Nanobody substitutions against a STAS/SEC14 domain-containing protein from Maricaulis

The surface this nanobody covers is made of two helical stretches, neighbouring strand residues and a loop near the end of the target chain. The target is a STAS/SEC14 domain-containing protein from Maricaulis, and the sequence shown may be one domain of it.

Target sequence: MPVILEAGSPASLLLVRFSGTLAPDGAAEDLARISEESAGYSALLADWREAEIALSTIEFMSLTDDWFRMPAARLKAAHIFHAERHKDQAMLFQTKGFLVGGQFRVFSEYGEARSWLDAWTGPRA

Starting nanobody: DVQLVESGGGLVQPGGSLRLSCAYSGSIDRVFAVDWYRQAPGKERELVAGIEAGGDDYADSTNYADSVKGRFTISRDSAKNTVYLQMNSLKPEDTAVYYCNAIVLQNLPAYNYWGQGTQVTVSS

The predicted pose of the binder on its target:
């Protein structure tokens, strides 16, 4: 199983860790499972750093478009990609998400990701 | 070809105020978000406040670290291509280098740009 799901601290946080190969034939099912589990959570931390992303650029863009249509993408989310191995994927993910308008950020460091994710949403300005 | 320039840092007494500015310029189609981070010596860089641009006439979305909630206010002036961090009731623990980070669309894809940082020192 390339995806591990668990409740974080606080318990309203869903932790997602990719630890295996994300391949074209299984990737959509993996994301659908994450989105189903996200029901009842208020925030999501997705750690991609250990993932082997075995997708072409077009396949990854399509998967990212699918993700941003799912209910889970409405959660406040931090996504952590490996700075070197996932540079292109992180940039494509960020671009697709901001064009849709999600509440999220992309990082390469856990500490910065948690700092942003743990911030609370203020009044709209 | 995108530049961020922070300004407004300095030395201030506890309880004082400062206003930081992050001015962005260059070949920019859209600014999606601007975040202020800070880093004290020996510590990891941490979020202070963030703002997501809601467009010309739409409300922006804001985020604040617990440690600055109620004391700091982030705002945007799109006409001046500038994001502000108003820092009130400053404490010694607010001493750090403050960096702005902007998520910017020039051509696809969107990129993160960082400023050089501005020092804030809160000392008696």
């Amino acid at each position: 199983m390339p995806v591990i799901l668990e409740a974080g601290s606080p318990a309203s946080l869903l932790l997602v860790r990719f630890s295996g190969t994300l391949a074209p034939d299984g990737a959509a099912e993996d994301l659908a499972r994450i989105s189903e589990e996200s029901a009842g959570y208020s925030a999501l931390l997705a750690d991609w750093r250990e993932a082997e992303i075995a997708l072409s650029t077009i396949e990854f863009m399509s998967l990212t478009d699918d993700w941003f249509r799912m209910p889970a993408a409405r959660l406040k989310a931090a996504h952590i990609f490996h700075a070197e191995r996932h540079k292109d994927q992180a940039m494509l993910f960020q671009t697709k998400g901001f064009l849709v308008g999600g509440q999220f950020r992309v990082f390469s460091e856990y500490g910065e990701a948690r700092s942003w994710l743990d911030a609370w949403t203020g009044p709209r300005a | 070809d995108v530049q961020l320039v922070e300004s407004g840092g300095g030395l201030v007494q506890p309880g004082g105020s400062l206003r930081l500015s992050c001015a962005y310029s260059g070949s920019i189609d859209r600014v999606f978000a601007v975040d202020w981070y800070r880093q004290a010596p020996g510590k990891e860089r941490e979020l202070v406040a963030g703002i997501e641009a809601g467009g010309d006439d739409y409300a922006d979305s804001t985020n604040y670290a617990d440690s600055v909630k109620g004391r700091f206010t982030i705002s945007r002036d799109s006409a001046k291509n500038t994001v502000y961090l108003q820092m009130n009731s400053l404490k010694p623990e607010d001493t750090a280098v403050y960096y702005c980070n902007a998520i910017v669309l020039q051509n696809l894809p969107a990129y993160n740009y960082w400023g050089q940082g501005t020092q804030v020192t809160v000392s008696s």

Every structure and effect described here is computed, with nothing measured experimentally. Numbering runs sequentially along each chain and follows no antibody scheme. Each trial alters the baseline, meaning the best binder so far.

1. What happens with A to I at position 59 in CDR2 and I to Q at position 103 in CDR3? Prediction: The modelled interface deteriorates sharply. Binder A59 only grazes the target's tail, whereas I103 rests against target Q94 and F98. The variant cannot be placed reliably. Losing a nonpolar partner for target F98 is a plausible cause, though the substitutions are not tested separately.

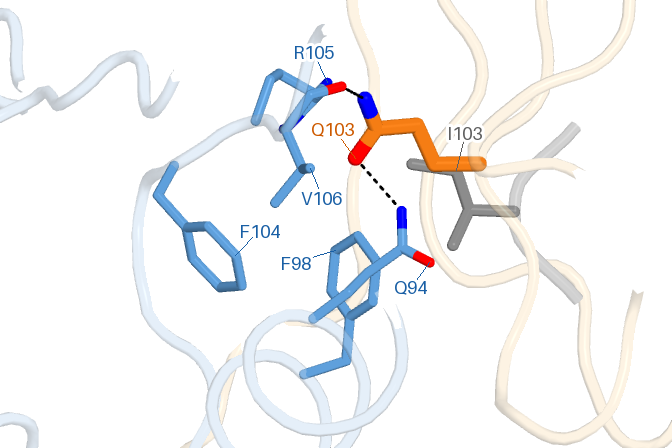
I to Q at position 103 near target Q94 and F98, with the old side chain gray, the new one orange and target residues blue. Here and below, any dashes link polar atoms that lie close in one sampled model; some don't hold up in repeat predictions, and the text doesn't count them.

2. What does F to Y at position 32 in CDR1 do? Prediction: It is predicted to weaken binding. Either ring lies against target F98, so the contacts do not explain the difference. The added hydroxyl may be poorly suited to this nonpolar patch.

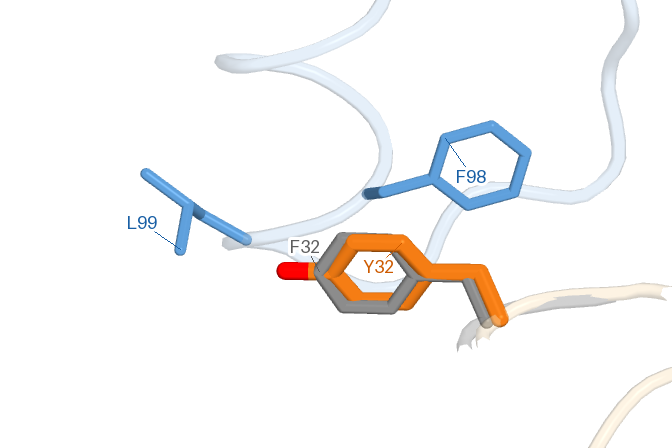
F to Y at position 32, beside target F98 and L99.

3. How does E to D at position 52 in CDR2 fare? Prediction: This substitution is predicted to strengthen binding, and D52 enters the baseline. Both acids form a salt bridge with target R105. Aspartate is shorter by a methylene group, so it may hold the same charge pair with less flexibility to give up.

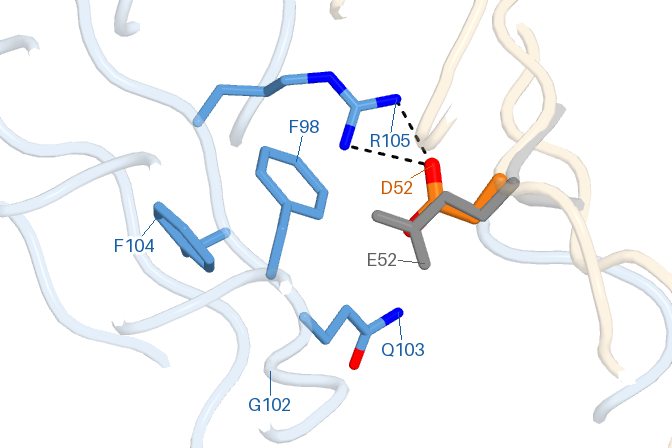
E to D at position 52, with target F98 and R105.

4. What follows from I to W at position 103 and A to Y at position 110, both in CDR3? Prediction: The pair is predicted to be very harmful. Binder W103 still meets target F98 but leaves Q94 for R105, F107 and the backbone of V106. Binder A110 lies against target T95 and hydrogen bonds through its backbone to Q94 and T95, whereas Y110 finds no lasting partner. The nanobody shifts, and its framework R45 loses a salt bridge to target E112. The larger rings may not fit the original arrangement.

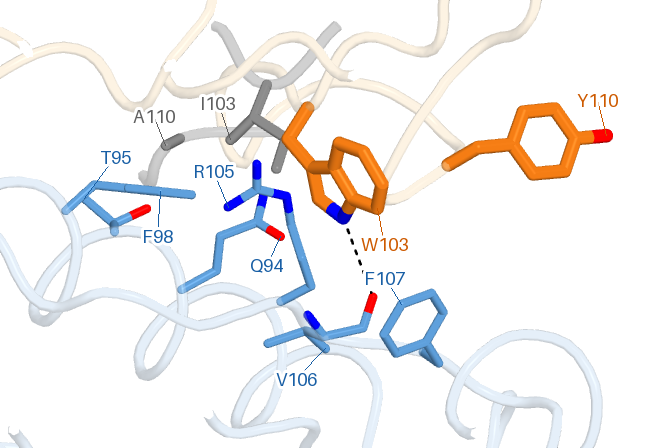
I to W at position 103 and A to Y at position 110, among target Q94, T95, F98 and R105.

5. What about D to E at position 52 with L to Y at position 105 in CDR3? Prediction: Binding is predicted to weaken greatly. Binder E52 keeps the salt bridge to target R105, and the new tyrosine reaches target T95 and L99, where leucine has no consistent contact. These added contacts do not explain the loss. Undoing trial 3 probably accounts for part of it.

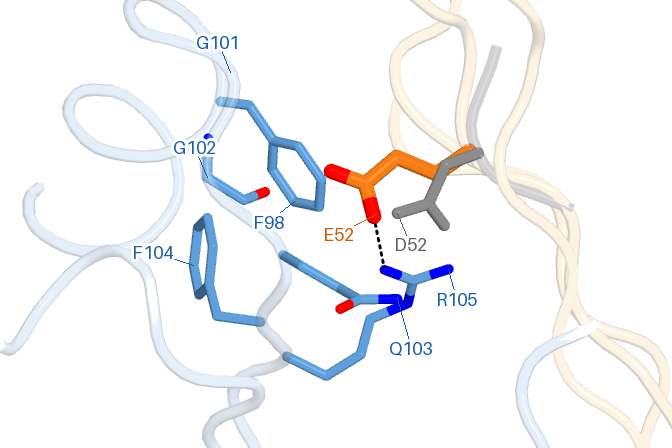
D to E at position 52, near target F104 and R105.

6. How does the binder respond to I to E at position 51 in CDR2 and A to H at position 110? Prediction: The modelled interface deteriorates. Either residue at binder position 51 only brushes target R105. Binder H110 sits against target Q94 and T95 but lacks alanine's backbone hydrogen bonds to them. That loss may matter, although the new charge at position 51 could also contribute.

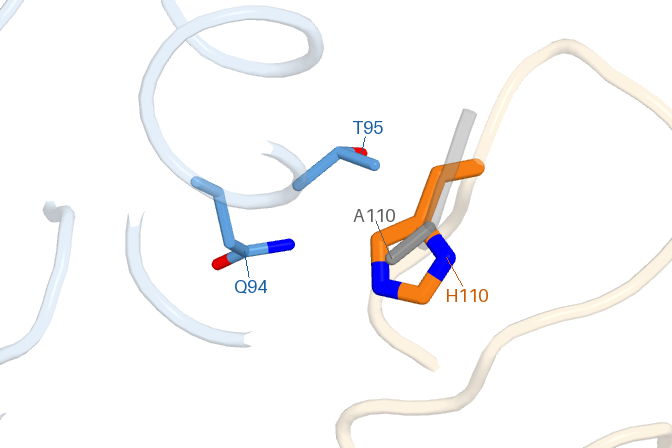
A to H at position 110, beside target Q94 and T95.

7. What comes of I to H at position 103 and Y to F at position 111 in CDR3? Prediction: Together they are predicted to weaken binding severely. Binder residue 103 moves from target Q94 and F98 to R105, V106 and F107, while residue 111 leaves target M91 for a patch including F81 and A90. As the nanobody shifts, its R45 loses the salt bridge to target E112. The original residues may help keep CDR3 seated on the helix.

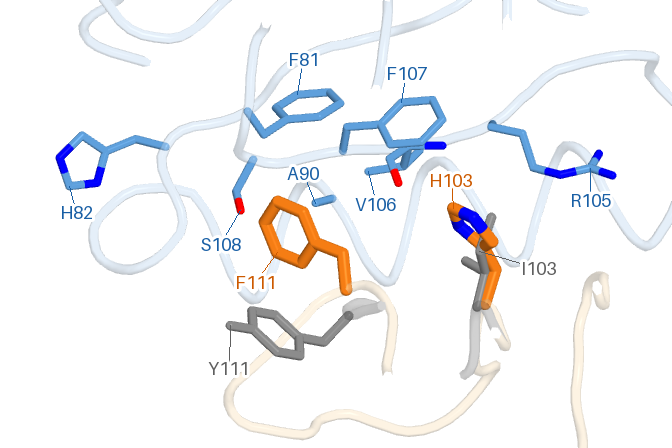
Y to F at position 111 and I to H at position 103 near target F81, A90, R105 and F107, with the old binder laid onto the new pose.

8. What is the effect of R to S at position 30 and D to L at position 35 in CDR1? Prediction: The modelled interface deteriorates greatly. Binder R30 only skims target L99, and serine has no persistent contact. Binder D35 forms a salt bridge with target R105, which leucine cannot do. The nanobody docks differently, with its L35 against target T95, suggesting that the charge pair helps set its orientation.

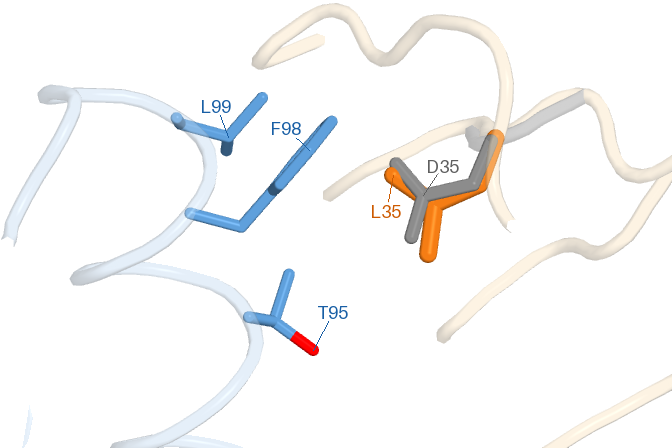
D to L at position 35 near target T95, F98 and L99, with the old binder superimposed on the new pose.

9. How do F to I at position 32 and A to T at position 110 fare together? Prediction: They are predicted to be harmful. Binder T110 offers side-chain hydrogen bonds to target Q94 and T95. However, binder F32 touches target F98 and L99 in this baseline, while I32 reaches only F98, and neighbouring binder A33 loses its contact with F98. The reduced packing may outweigh the polar gains.

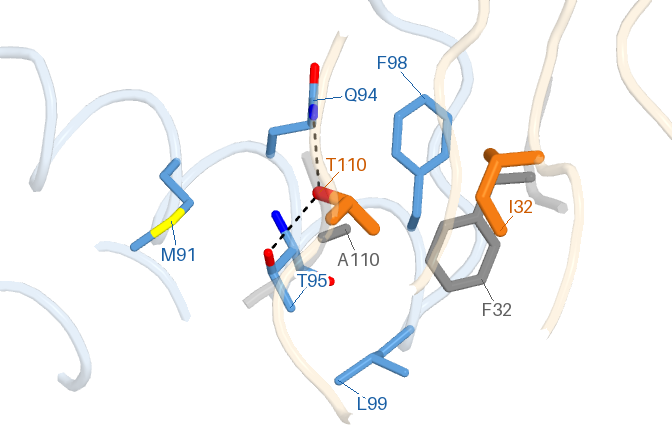
A to T at position 110 and F to I at position 32, with target Q94, T95, F98 and L99.

10. What happens with G to R at position 55 in CDR2 and V to I at position 104 in CDR3? Prediction: The modelled interface improves, and both substitutions join the baseline. Where glycine has no regular partner, binder R55 donates hydrogen bonds to the backbone of target L99 and V100. Binder residue 104 has no stable target contact in either form, but could influence the shape of CDR3. This trial cannot divide the credit.

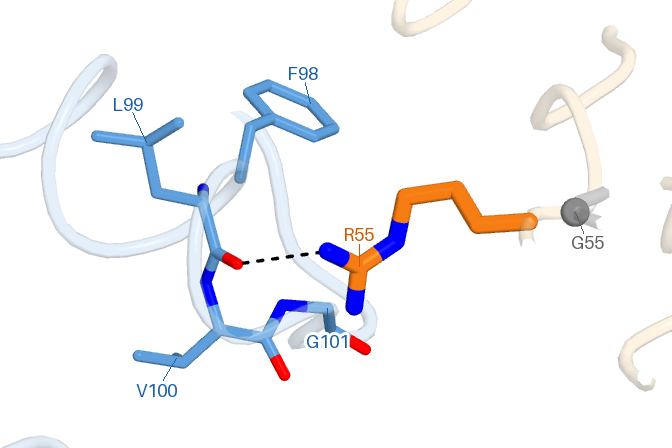
G to R at position 55, near target L99 and V100.

11. What does D to F at position 35 do? Prediction: It is predicted to be highly harmful. Phenylalanine cannot replace the salt bridge to target R105, and no dependable binding arrangement emerges. Together with trial 8, this suggests that the position needs its acid and tolerates hydrophobic replacements poorly.

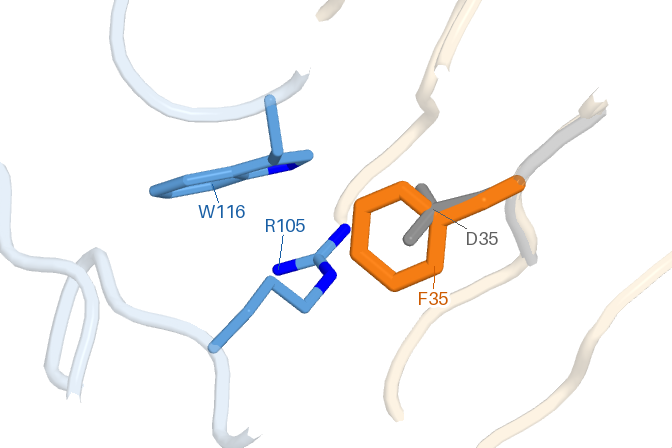
D to F at position 35 near target R105 and W116, with the variant laid onto the earlier design's pose.

12. What about R to N at position 55? Prediction: The substitution is predicted to be harmless, with no clear gain, so the baseline keeps R55. Asparagine gives up the hydrogen bonds to the backbone of target L99 and V100 at little apparent cost. Those bonds are therefore a doubtful explanation for trial 10. Replacing a flexible glycine, or introducing binder I104, may matter more.

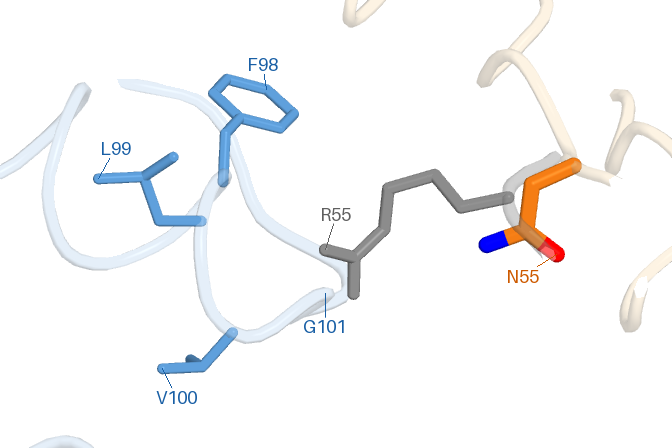
R to N at position 55, beside target L99 and V100.

13. What follows from D to E at position 52 and R to Y at position 55? Prediction: The combination is predicted to weaken binding. Binder E52 retains the salt bridge and also lies against target R105, while Y55 loses arginine's bonds to the target backbone. Since those bonds appear dispensable, the longer acid is a likely contributor, though tyrosine may carry its own cost.

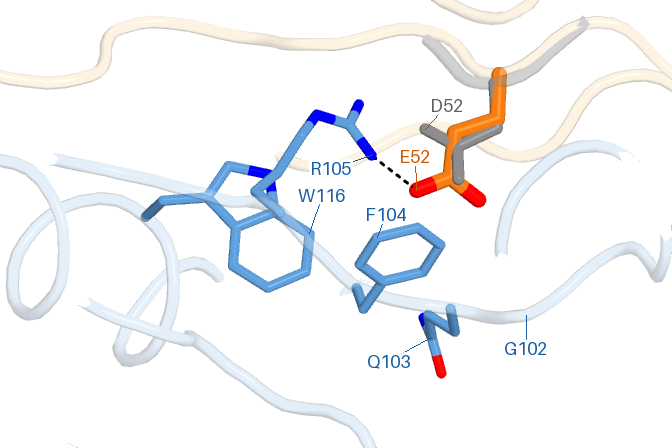
D to E at position 52, with target R105 and W116.

14. How does the binder respond to F to A at position 32 and R to G at position 55? Prediction: The modelled interface deteriorates steeply. Binder A32 touches target F98 but no longer L99, and G55 loses the bonds to target L99 and V100. Farther away, binder T62 and N63 lose hydrogen bonds to target G122 and T121, respectively. Removing the ring while restoring a flexible glycine may loosen the wider fit.

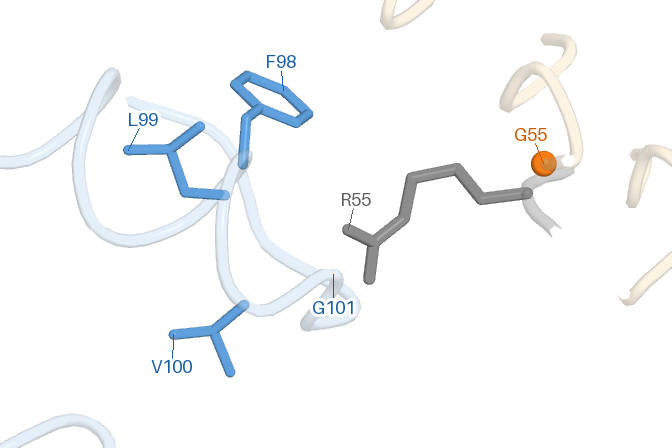
R to G at position 55, near target F98, L99 and V100.

15. What comes of I to T at position 103 and N to D at position 112 in CDR3? Prediction: This pair is predicted to be harmful. Binder T103 keeps contact with target F98 but loses Q94, while binder D112 hydrogen bonds to Q94 as asparagine does. The smaller, more polar threonine may fill the site less well, and the added charge could also play a part.

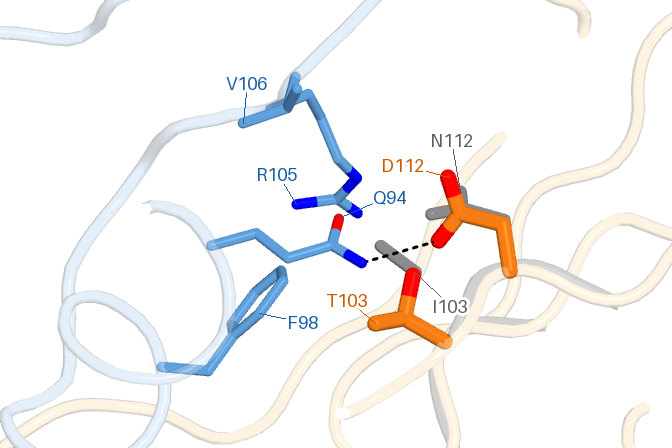
I to T at position 103 and N to D at position 112, beside target Q94 and F98.

16. What is the effect of D to E at position 52 and I to P at position 103? Prediction: Binding is predicted to weaken drastically. The variant's placement is too uncertain to show what becomes of the contacts with target R105, Q94 and F98. Proline restricts the backbone and lacks an amide hydrogen, so it may distort CDR3, adding to the cost of the longer acid.

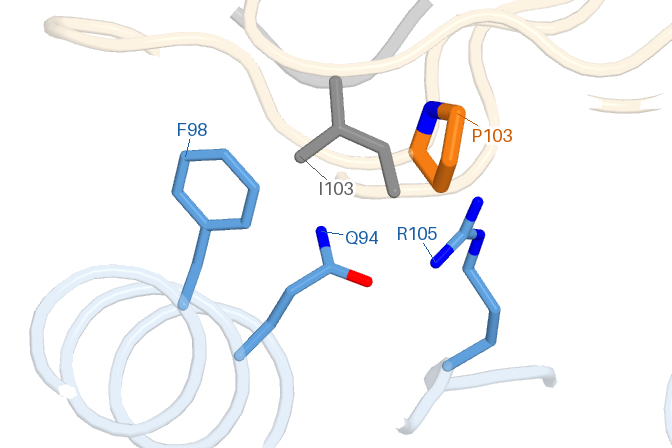
I to P at position 103, among target Q94, F98 and R105.

17. How do P to L at position 109 and A to T at position 110 in CDR3 fare? Prediction: They are predicted to be helpful, and both pass into the baseline. Binder L109 rests on target M91, as proline does. Where alanine bonds only through its backbone, binder T110 uses its hydroxyl too, hydrogen bonding to target Q94 and T95 and nestling against them. Leucine may suit the nonpolar methionine or let the loop settle. Threonine also appears in the unfavorable pair of trial 9, so it cannot take sole credit.

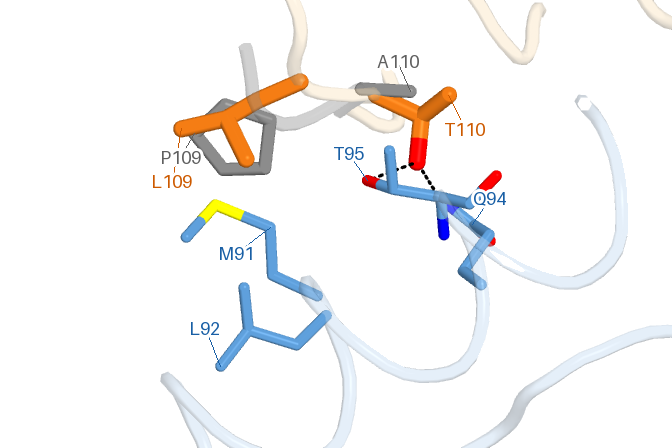
A to T at position 110 and P to L at position 109, with target M91, Q94 and T95.

18. What happens with D to T at position 52 and Y to R at position 111? Prediction: The modelled interface deteriorates. Binder T52 offers target R105 a hydrogen bond in place of a salt bridge, and binder R111 scarcely reaches target M91, on which tyrosine rests. Losing either the charge pair or the aromatic packing could be responsible.

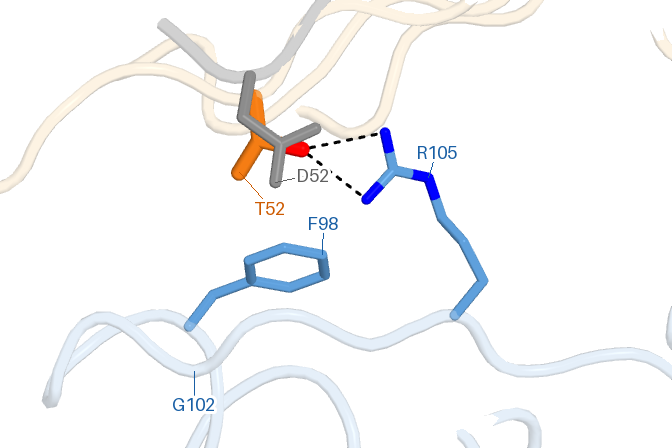
D to T at position 52, near target F98 and R105.

The best design overall comes from trial 17 and is predicted to bind far more strongly than the starting nanobody, with a confidently modelled interface. It carries E to D at position 52, G to R at position 55, V to I at position 104, P to L at position 109 and A to T at position 110.

Final nanobody: DVQLVESGGGLVQPGGSLRLSCAYSGSIDRVFAVDWYRQAPGKERELVAGIDAGRDDYADSTNYADSVKGRFTISRDSAKNTVYLQMNSLKPEDTAVYYCNAIILQNLLTYNYWGQGTQVTVSS

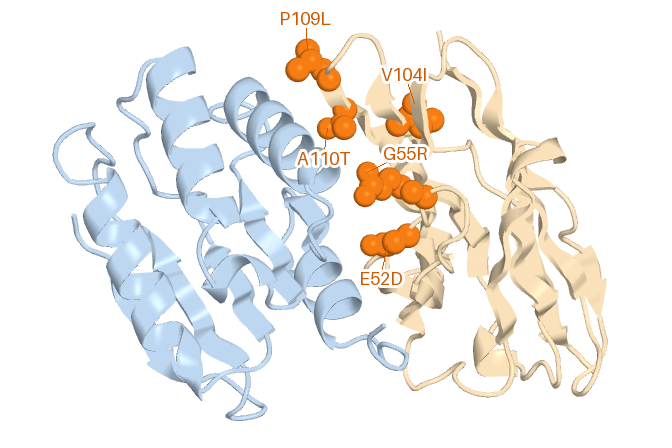
The whole final complex, with the target pale blue, the binder pale orange and side chains that differ from the start as orange spheres.

What does this target want from a binder? The predictions favor aspartates at binder positions 35 and 52 to pair with target R105, and phenylalanine at 32 and isoleucine at 103 to cover target F98. Along the same helix, they favor binder L109 and T110 together, with L109 and Y111 against target M91, T110 bonding to target Q94 and T95, and N112 bonding to target Q94. Binder R55 and I104 are also favored as a pair, although asparagine serves about as well at 55.

The binder's framework supplies further contacts that no trial tests directly: R45 with target E112, L47 with target S115 and W116, N63 with target K76 and T121, and Y64 and K69 with target W120.

The predictions argue against hydrophobic residues at binder position 35, a longer acid at 52 and replacing the phenylalanine at 32. Less directly, since the evidence comes from paired substitutions, they disfavor replacing binder I103 or Y111, removing the charge at 52 and putting a large ring at 110.